# Fitting antibody loops to Gp12

How can an antibody grip a surface where greasy side chains sit among hydroxyls, an acid and exposed backbone? Covering nonpolar groups releases water favorably, but covering polar groups is costly unless they find new hydrogen-bond partners. A site spanning helix, strand and loop on Gp12, from Pseudomonadota, posed this problem for an antibody Fv.

Target sequence: MMKYRYTGPSSGVTLADGTEVLLWPDRVVELPEAHDYVKTLVALKHLHAEPEVVGVSTSRRKNTSDGKTEVSSGS

Starting antibody: VH: EVQLVQSGAEVKKPGSSVKVSCKASGGNFKTYTISWVRQAPGQGLEWMGAIILILGKINYAQKFQGRVTITADESTSTAYMELSSLRSEDTAVYYCARREFLRNAFQYWGQGTLVTVSS VL: NFMLTQPHSVSESPGKTVTISCTRSSGSIGLLNVQWYQQRPGSAPTTVIYEYNKRPSGVPDRFSGSIDSSSNSASLTISGLKTEDEADYYCQSEEFSNRISVFGGGTKLTVL

Predicted complex (target, then binder):
Amino acid sequence: MMKYRYTGPSSGVTLADGTEVLLWPDRVVELPEAHDYVKTLVALKHLHAEPEVVGVSTSRRKNTSDGKTEVSSGS
Amino acid sequence: EVQLVQSGAEVKKPGSSVKVSCKASGGNFKTYTISWVRQAPGQGLEWMGAIILILGKINYAQKFQGRVTITADESTSTAYMELSSLRSEDTAVYYCARREFLRNAFQYWGQGTLVTVSS
Amino acid sequence: NFMLTQPHSVSESPGKTVTISCTRSSGSIGLLNVQWYQQRPGSAPTTVIYEYNKRPSGVPDRFSGSIDSSSNSASLTISGLKTEDEADYYCQSEEFSNRISVFGGGTKLTVL
Repeated sequence: MMKYRYTGPSSGVTLADGTEVLLWPDRVVELPEAHDYVKTLVALKHLHAEPEVVGVSTSRRKNTSDGKTEVSSGS
Repeated sequence: EVQLVQSGAEVKKPGSSVKVSCKASGGNFKTYTISWVRQAPGQGLEWMGAIILILGKINYAQKFQGRVTITADESTSTAYMELSSLRSEDTAVYYCARREFLRNAFQYWGQGTLVTVSS
Repeated sequence: NFMLTQPHSVSESPGKTVTISCTRSSGSIGLLNVQWYQQRPGSAPTTVIYEYNKRPSGVPDRFSGSIDSSSNSASLTISGLKTEDEADYYCQSEEFSNRISVFGGGTKLTVL
């Protein structure tokens, strides 16, 4: 797994185990470097390898995009 | 502006083959995914397969595996779908539909090609 | 390998609201993997919803979409029904990397 910044339109990657990882513009995501689709996105300059950064979580960015729904239903 | 223009209607005998063309204009053909979808009279939409040009990858619906061949010619920006061993139940309108490599919906559909299989 | 199940037909009066369901048989229904297409007789399909709740330019805001993960389903909602909304509606889902696609069986909407 390697950290990448994604710069394409909202999309996703289907991993070998069937897991779907969502790709959001300007967000950091962890993806397997060996995956052919990931290599294609790197070659097309939609994924950019990030310096190793401890503690960056895509779940916080995902919560920001979903926070409207969670707040209204959680009270 | 992007357009998908398909070849004209065809009448075929059972046991023969048909090859439908889909010429894409606008944009960069290499970045397209071209899907083929058919619709028998009074029936729903049925996905047949797709070619992902940037990956050089072709996937077929299990139902059509062995009878359908999808190809593309980058020099003419044209995708093709060939269906062999035609039967009367293959009578349908055949659509091509397209997206950019990373887009999540068919944004453009061809006008459809009626293929009639009759004796 | 999954199926998308839609009701065969729905009907409702002009000005009312209709909801068309699309239930996925196995695996989780995904946020970016759900599209809805409208097809009028004799015409190619057109996109009315993509990425479960987004409208292409030119689609009226009375068309909306949603996902319910607990029932593993998507819904197309059409409010303020007009007679021109009478059409067949198809949900569709596909995988991101391989673009293997599945259509629902379609729902005939009658506006009476």

All structures were computer models, and all effects on binding were predicted from them rather than measured. Numbering runs sequentially along each chain, without an antibody convention. A script chose the changes, and each round was compared with the current lead, the best design up to that point.

At the start, heavy Ile54, Leu55 and Phe101 covered the target's helical patch of Tyr37, Thr40, Leu41 and Leu44. The light chain lay along the target's strands and neighboring loops.

## Round 1: heavy Leu102 to Pro and Asn104 to Leu

In CDR-H3, heavy Leu102 rested against target Pro9, Leu41 and His46, while heavy Asn104 hydrogen-bonded to the backbone of target Ser10. With proline and leucine in their respective places, predicted affinity was higher, and this variant became the current lead.

Proline kept the old contacts and added packing and a backbone hydrogen bond with target Ser11, which the new leucine also touched. Light Arg99 gained a hydrogen bond to target Tyr37, while light Asn33 lost one to target Glu20 and light Phe96 left Ser11. Proline may have steadied the loop, but the two changes shared the credit.

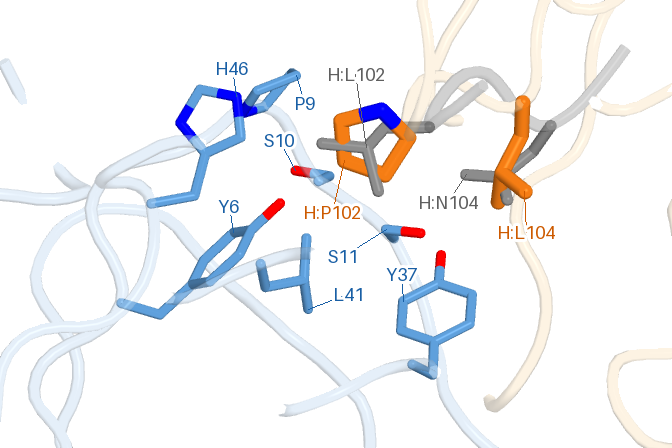
Heavy Leu102 to Pro and Asn104 to Leu, with old side chains gray, new ones orange, and target residues including Pro9, Ser11 and His46 blue. Throughout, dashed lines are the polar contacts of just the one model drawn; a bond that most other predictions lack is treated as absent in the text.

## Round 2: heavy Pro102 to Arg and light Gly30 to Pro

Arginine replaced heavy Pro102 among target Pro9, Ser11, Leu41 and His46, and proline replaced light Gly30, a CDR-L1 residue without a consistent target partner. Predicted affinity was much lower, and both changes were dropped.

The complex could not be modelled reliably. Burying a charge or restricting a flexible backbone could each have been responsible.

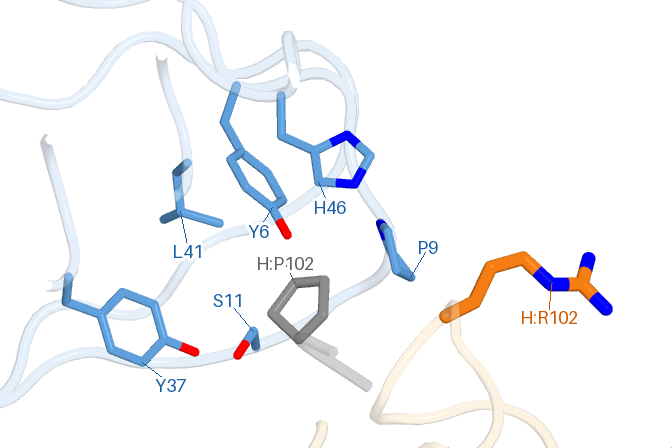
Heavy Pro102 to Arg, overlaid on the earlier pose near target Pro9, Ser11 and Leu41.

## Round 3: light Leu31 to Phe

Light Leu31, in CDR-L1, only grazed target Leu22. Phenylalanine left predicted affinity about the same, so the current lead stood. The ring found no lasting contact, suggesting that its extra surface went unused.

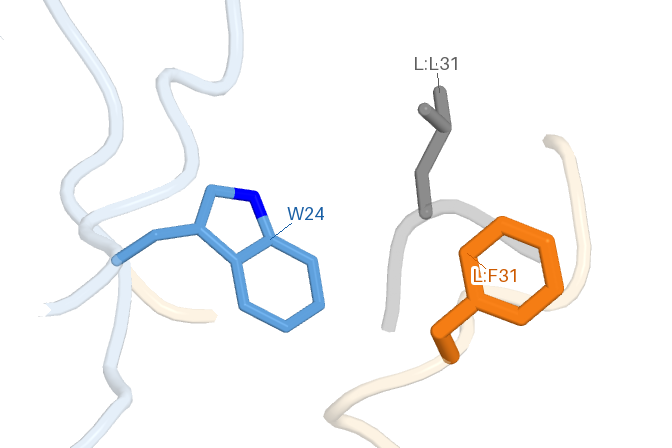
Light Leu31 to Phe near target Trp24, with the old binder overlaid on the new pose.

## Round 4: light Ser97 to Val

Valine was tried in CDR-L3, where light Ser97 brushed target Thr14. Predicted affinity was essentially unchanged, and serine stayed. Valine sat more fully against Thr14, but that packing brought no evident benefit.

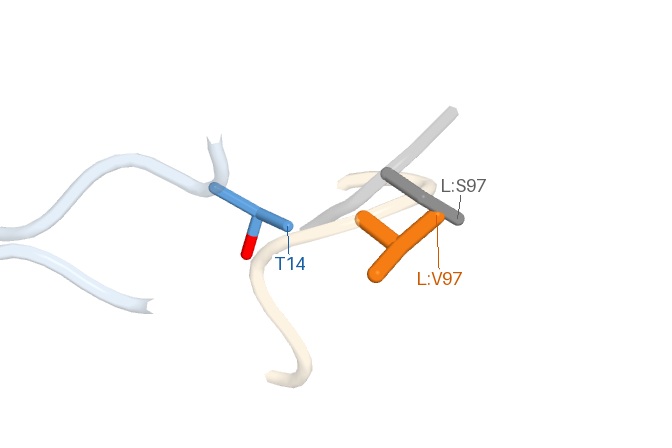
Light Ser97 to Val beside target Thr14.

## Round 5: heavy Pro102 to Phe and light Arg99 to Ile

Heavy Pro102, nestled against target Pro9, Ser11, Leu41 and His46, became phenylalanine. Light Arg99, hydrogen-bonded from CDR-L3 to target Tyr37, became isoleucine. The pair gave lower predicted affinity and was set aside.

No dependable pose emerged. The ring may have fitted poorly, and isoleucine's side chain cannot hydrogen-bond, but these effects were not separated.

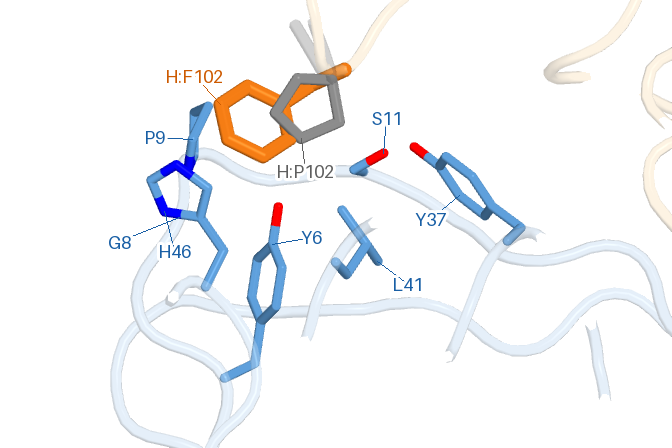
Heavy Pro102 to Phe among target Pro9, Tyr37, Leu41 and His46.

## Round 6: light Leu32 to Phe

Light Leu32, in CDR-L1, had touched target Ser10, Ser11, Leu22 and Trp24 at the start but held no consistent contact in the current lead. Predicted affinity was lower with phenylalanine, so leucine remained. The variant's placement was uncertain, and the contacts offered no explanation.

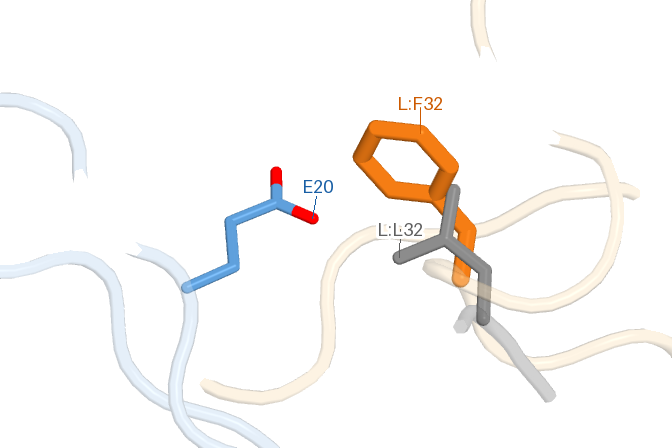
Light Leu32 to Phe, overlaid on the earlier pose near target Glu20.

## Round 7: heavy Pro102 to Ala

Alanine removed the ring of heavy Pro102, the residue touching target Pro9, Ser11, Leu41 and His46. This lowered predicted affinity, and proline was retained.

Alanine preserved the Pro9 contact and the backbone hydrogen bond to Ser11 but lost the other packing. Proline therefore seemed to supply more than that bond, probably through its shape, its rigidity or both.

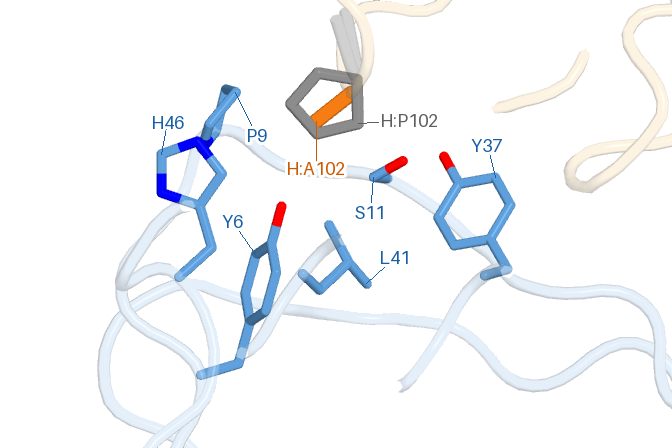
Heavy Pro102 to Ala with target Pro9, Ser11, Leu41 and His46.

## Round 8: heavy Leu104 to Thr and light Ile100 to Tyr

Heavy Leu104 leaned on target Ser11, whereas light Ile100, in CDR-L3, had no regular partner. Changing them to threonine and tyrosine made little difference to predicted affinity, and neither was adopted.

Neither new residue held a target contact, but light Phe96 regained Ser11, possibly making up for the leucine.

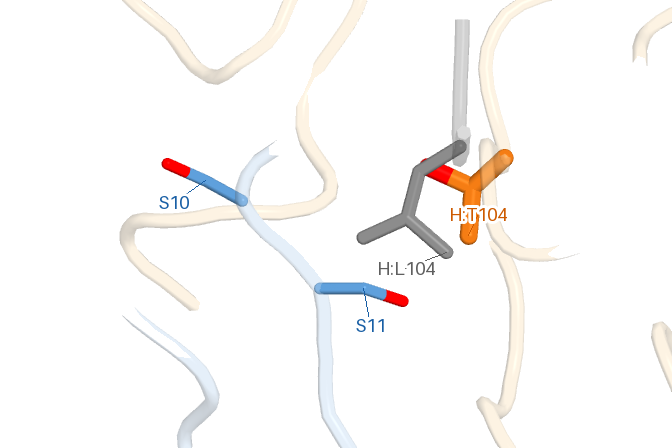
Heavy Leu104 to Thr near target Ser10 and Ser11.

## Round 9: light Leu31 to Val

Light Leu31, still just skimming target Leu22, was shortened to valine. Predicted affinity came out higher, and the change entered the current lead.

Valine settled against target Trp24. Since the larger phenylalanine had brought no gain, a compact, branched shape probably mattered more here than total nonpolar area.

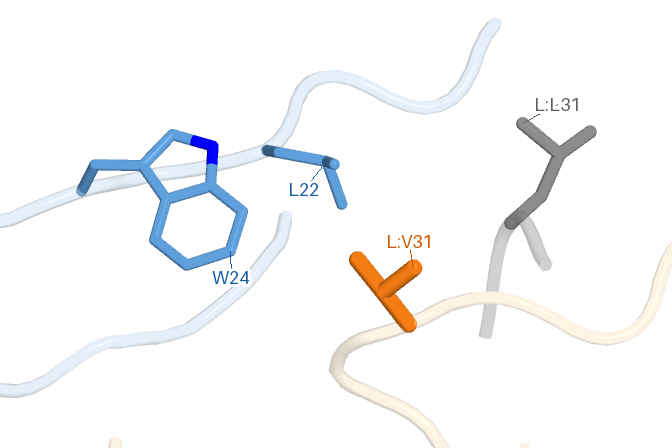
Light Leu31 to Val near target Leu22 and Trp24, with the old binder overlaid on the new pose.

## Round 10: light Ser97 to Glu

Glutamate replaced light Ser97 at its glancing contact with target Thr14. The result was far lower predicted affinity, and the change was discarded.

Glutamate lay against Thr14, while heavy Leu55 lost target Tyr37. Valine had made the same local contact harmlessly, so glutamate's charge or length was the likelier problem.

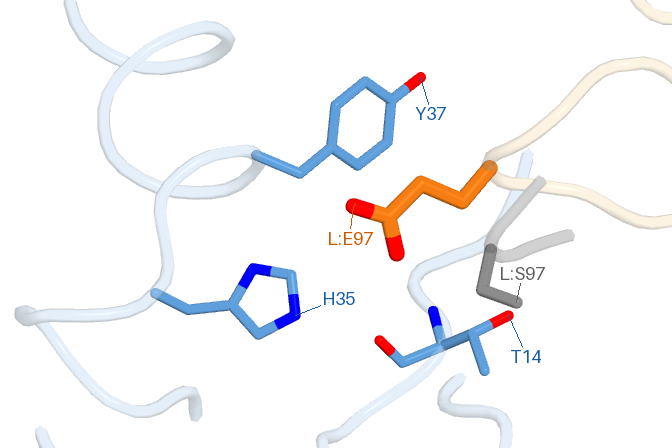
Light Ser97 to Glu with target Thr14, His35 and Tyr37.

## Round 11: heavy Leu104 to Thr and light Glu94 to Ile

Heavy Leu104, against target Ser11, again became threonine. Light Glu94, a CDR-L3 residue with no persistent target contact, became isoleucine. Predicted affinity fell much lower, leaving the current lead in place.

No binding arrangement could be trusted. Threonine had been tolerated in round 8, which cast suspicion on losing Glu94, perhaps a support for its loop, although that change was never tested alone.

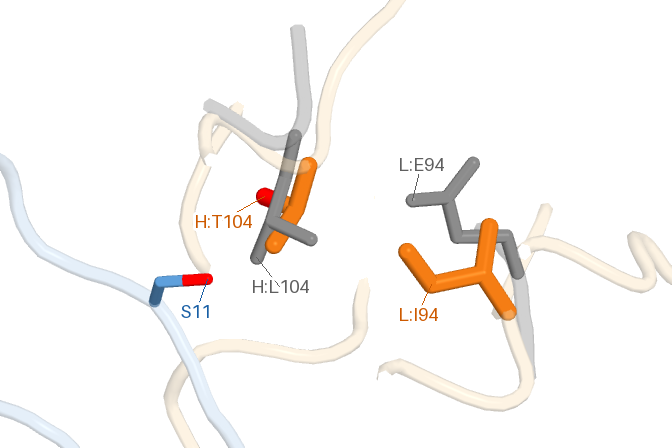
Heavy Leu104 to Thr and light Glu94 to Ile, with target Ser11.

## Round 12: heavy Ile54 to Leu

In CDR-H2, heavy Ile54 touched target Thr40. Its isomer leucine had lower predicted affinity and was not kept.

Leucine reached both Thr40 and target Leu44, so the contacts did not explain the loss. Isoleucine's branching near the backbone may have suited the loop better.

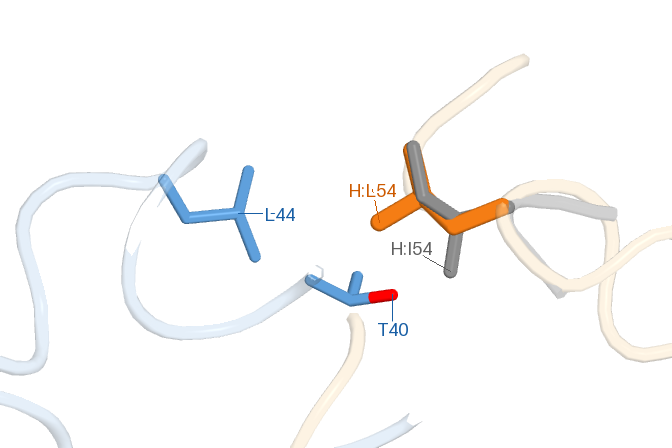
Heavy Ile54 to Leu near target Thr40 and Leu44, with the old binder overlaid on the new pose.

## Round 13: heavy Pro102 to Ile

Isoleucine took the place of heavy Pro102 between target Pro9, Ser11, Leu41 and His46. Predicted affinity was far lower, and proline stayed.

Isoleucine touched target Tyr6 and Pro9 and kept the backbone bond to Ser11, but missed Leu41 and His46. Heavy Leu104 also lost Ser11, although light Phe96 gained a backbone hydrogen bond to target Thr14. Nonpolar bulk apparently could not reproduce proline's fit.

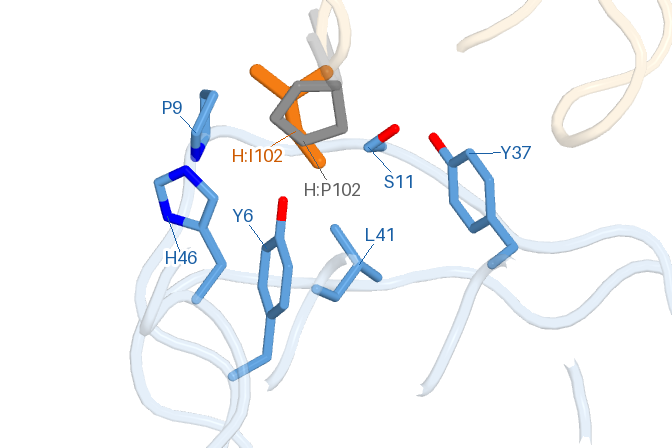
Heavy Pro102 to Ile among target Tyr6, Pro9, Leu41 and His46.

## Round 14: heavy Pro102 to Met

Flexible methionine was tried at heavy Pro102, facing the same target Pro9, Ser11, Leu41 and His46. It gave much lower predicted affinity and was rejected.

The pose was too uncertain to read. Alongside alanine and isoleucine, the result suggested a preference for proline's particular geometry.

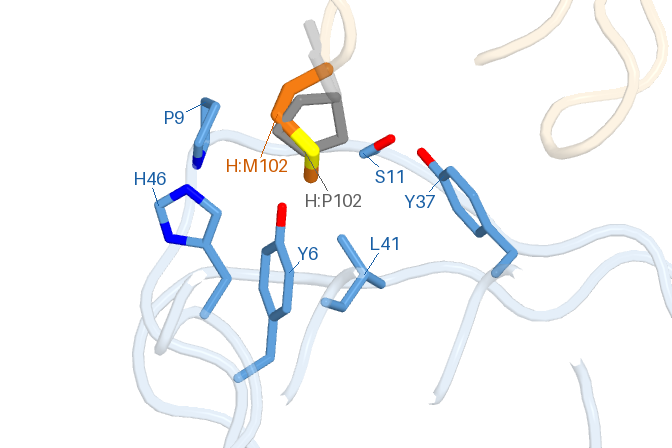
Heavy Pro102 to Met near target Pro9, Ser11, Leu41 and His46.

## Round 15: light Gly30 to Ile

Light Gly30, with no side chain and no stable target contact, became isoleucine. Predicted affinity was higher, making this the current lead.

Isoleucine met target Leu22. Elsewhere, light Glu51 gained a hydrogen bond to target Ser10, and light Arg99 gained one to the backbone of target Gly12. The new nonpolar contact may have helped seat the light chain.

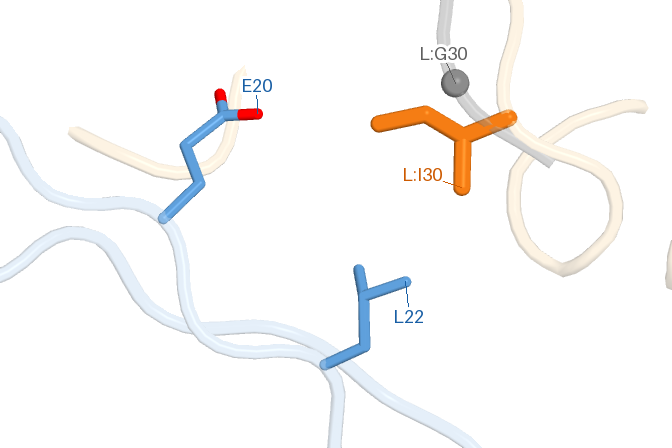
Light Gly30 to Ile beside target Glu20 and Leu22.

## Round 16: heavy Phe101 to Leu and light Glu51 to Gln

Heavy Phe101, in CDR-H3, spanned target Tyr37, Thr40, Leu41 and Leu44. Light Glu51, in CDR-L2, touched and hydrogen-bonded to target Ser10. With leucine and glutamine substituted, predicted affinity was lower, and the current lead held.

The pose shifted. Leucine only brushed target Tyr37, Thr40, Leu44 and His46, and glutamine scarcely reached Ser10. Heavy Leu55 lost its contact with Tyr37, light Arg99 its hydrogen bond there, and light Ser97 its backbone bond to target Thr14. Either change could have unsettled the interface.

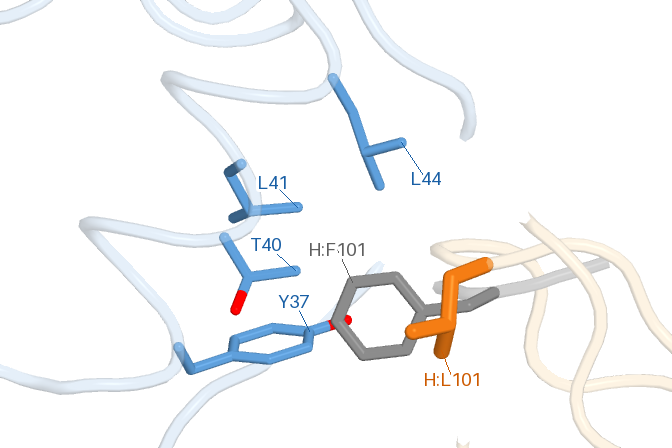
Heavy Phe101 to Leu with target Tyr37, Thr40, Leu41 and Leu44.

## The final design

The best design came from round 15: VH: EVQLVQSGAEVKKPGSSVKVSCKASGGNFKTYTISWVRQAPGQGLEWMGAIILILGKINYAQKFQGRVTITADESTSTAYMELSSLRSEDTAVYYCARREFPRLAFQYWGQGTLVTVSS VL: NFMLTQPHSVSESPGKTVTISCTRSSGSIIVLNVQWYQQRPGSAPTTVIYEYNKRPSGVPDRFSGSIDSSSNSASLTISGLKTEDEADYYCQSEEFSNRISVFGGGTKLTVL

It carried heavy Leu102 to Pro, heavy Asn104 to Leu, light Leu31 to Val and light Gly30 to Ile. Its predicted affinity was much higher than the starting antibody's, and its interface was modelled with moderate confidence.

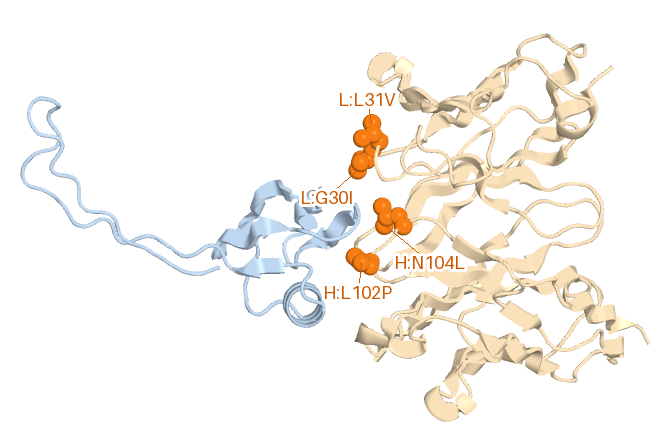
The final complex, with Gp12 pale blue, the antibody pale orange and the changed side chains as orange spheres.

## What Gp12 wants from a binder

On the heavy chain, the predictions favored proline at 102, fitted among target Pro9, Ser11, Leu41 and His46. They favored isoleucine over leucine at 54, covering the helical patch alongside heavy Leu55 and the aromatic Phe101, neither of which was tested alone. The case for heavy Leu104 was weaker.

On the light chain, they favored branched aliphatic residues, with Ile30 against target Leu22, Val31 against target Trp24 and Leu32 touching both. Light Glu51, Ser97 and Arg99 supplied the modelled hydrogen bonds, although valine was tolerated at 97.

The predictions argued against replacing heavy Pro102, placing phenylalanine at light 32 or putting glutamate at light 97. Paired changes also suggested caution with heavy Phe101 and light Glu51, Glu94 and Arg99. Overall, they favored well-placed nonpolar side chains with polar partners preserved, and bulk alone was no guide.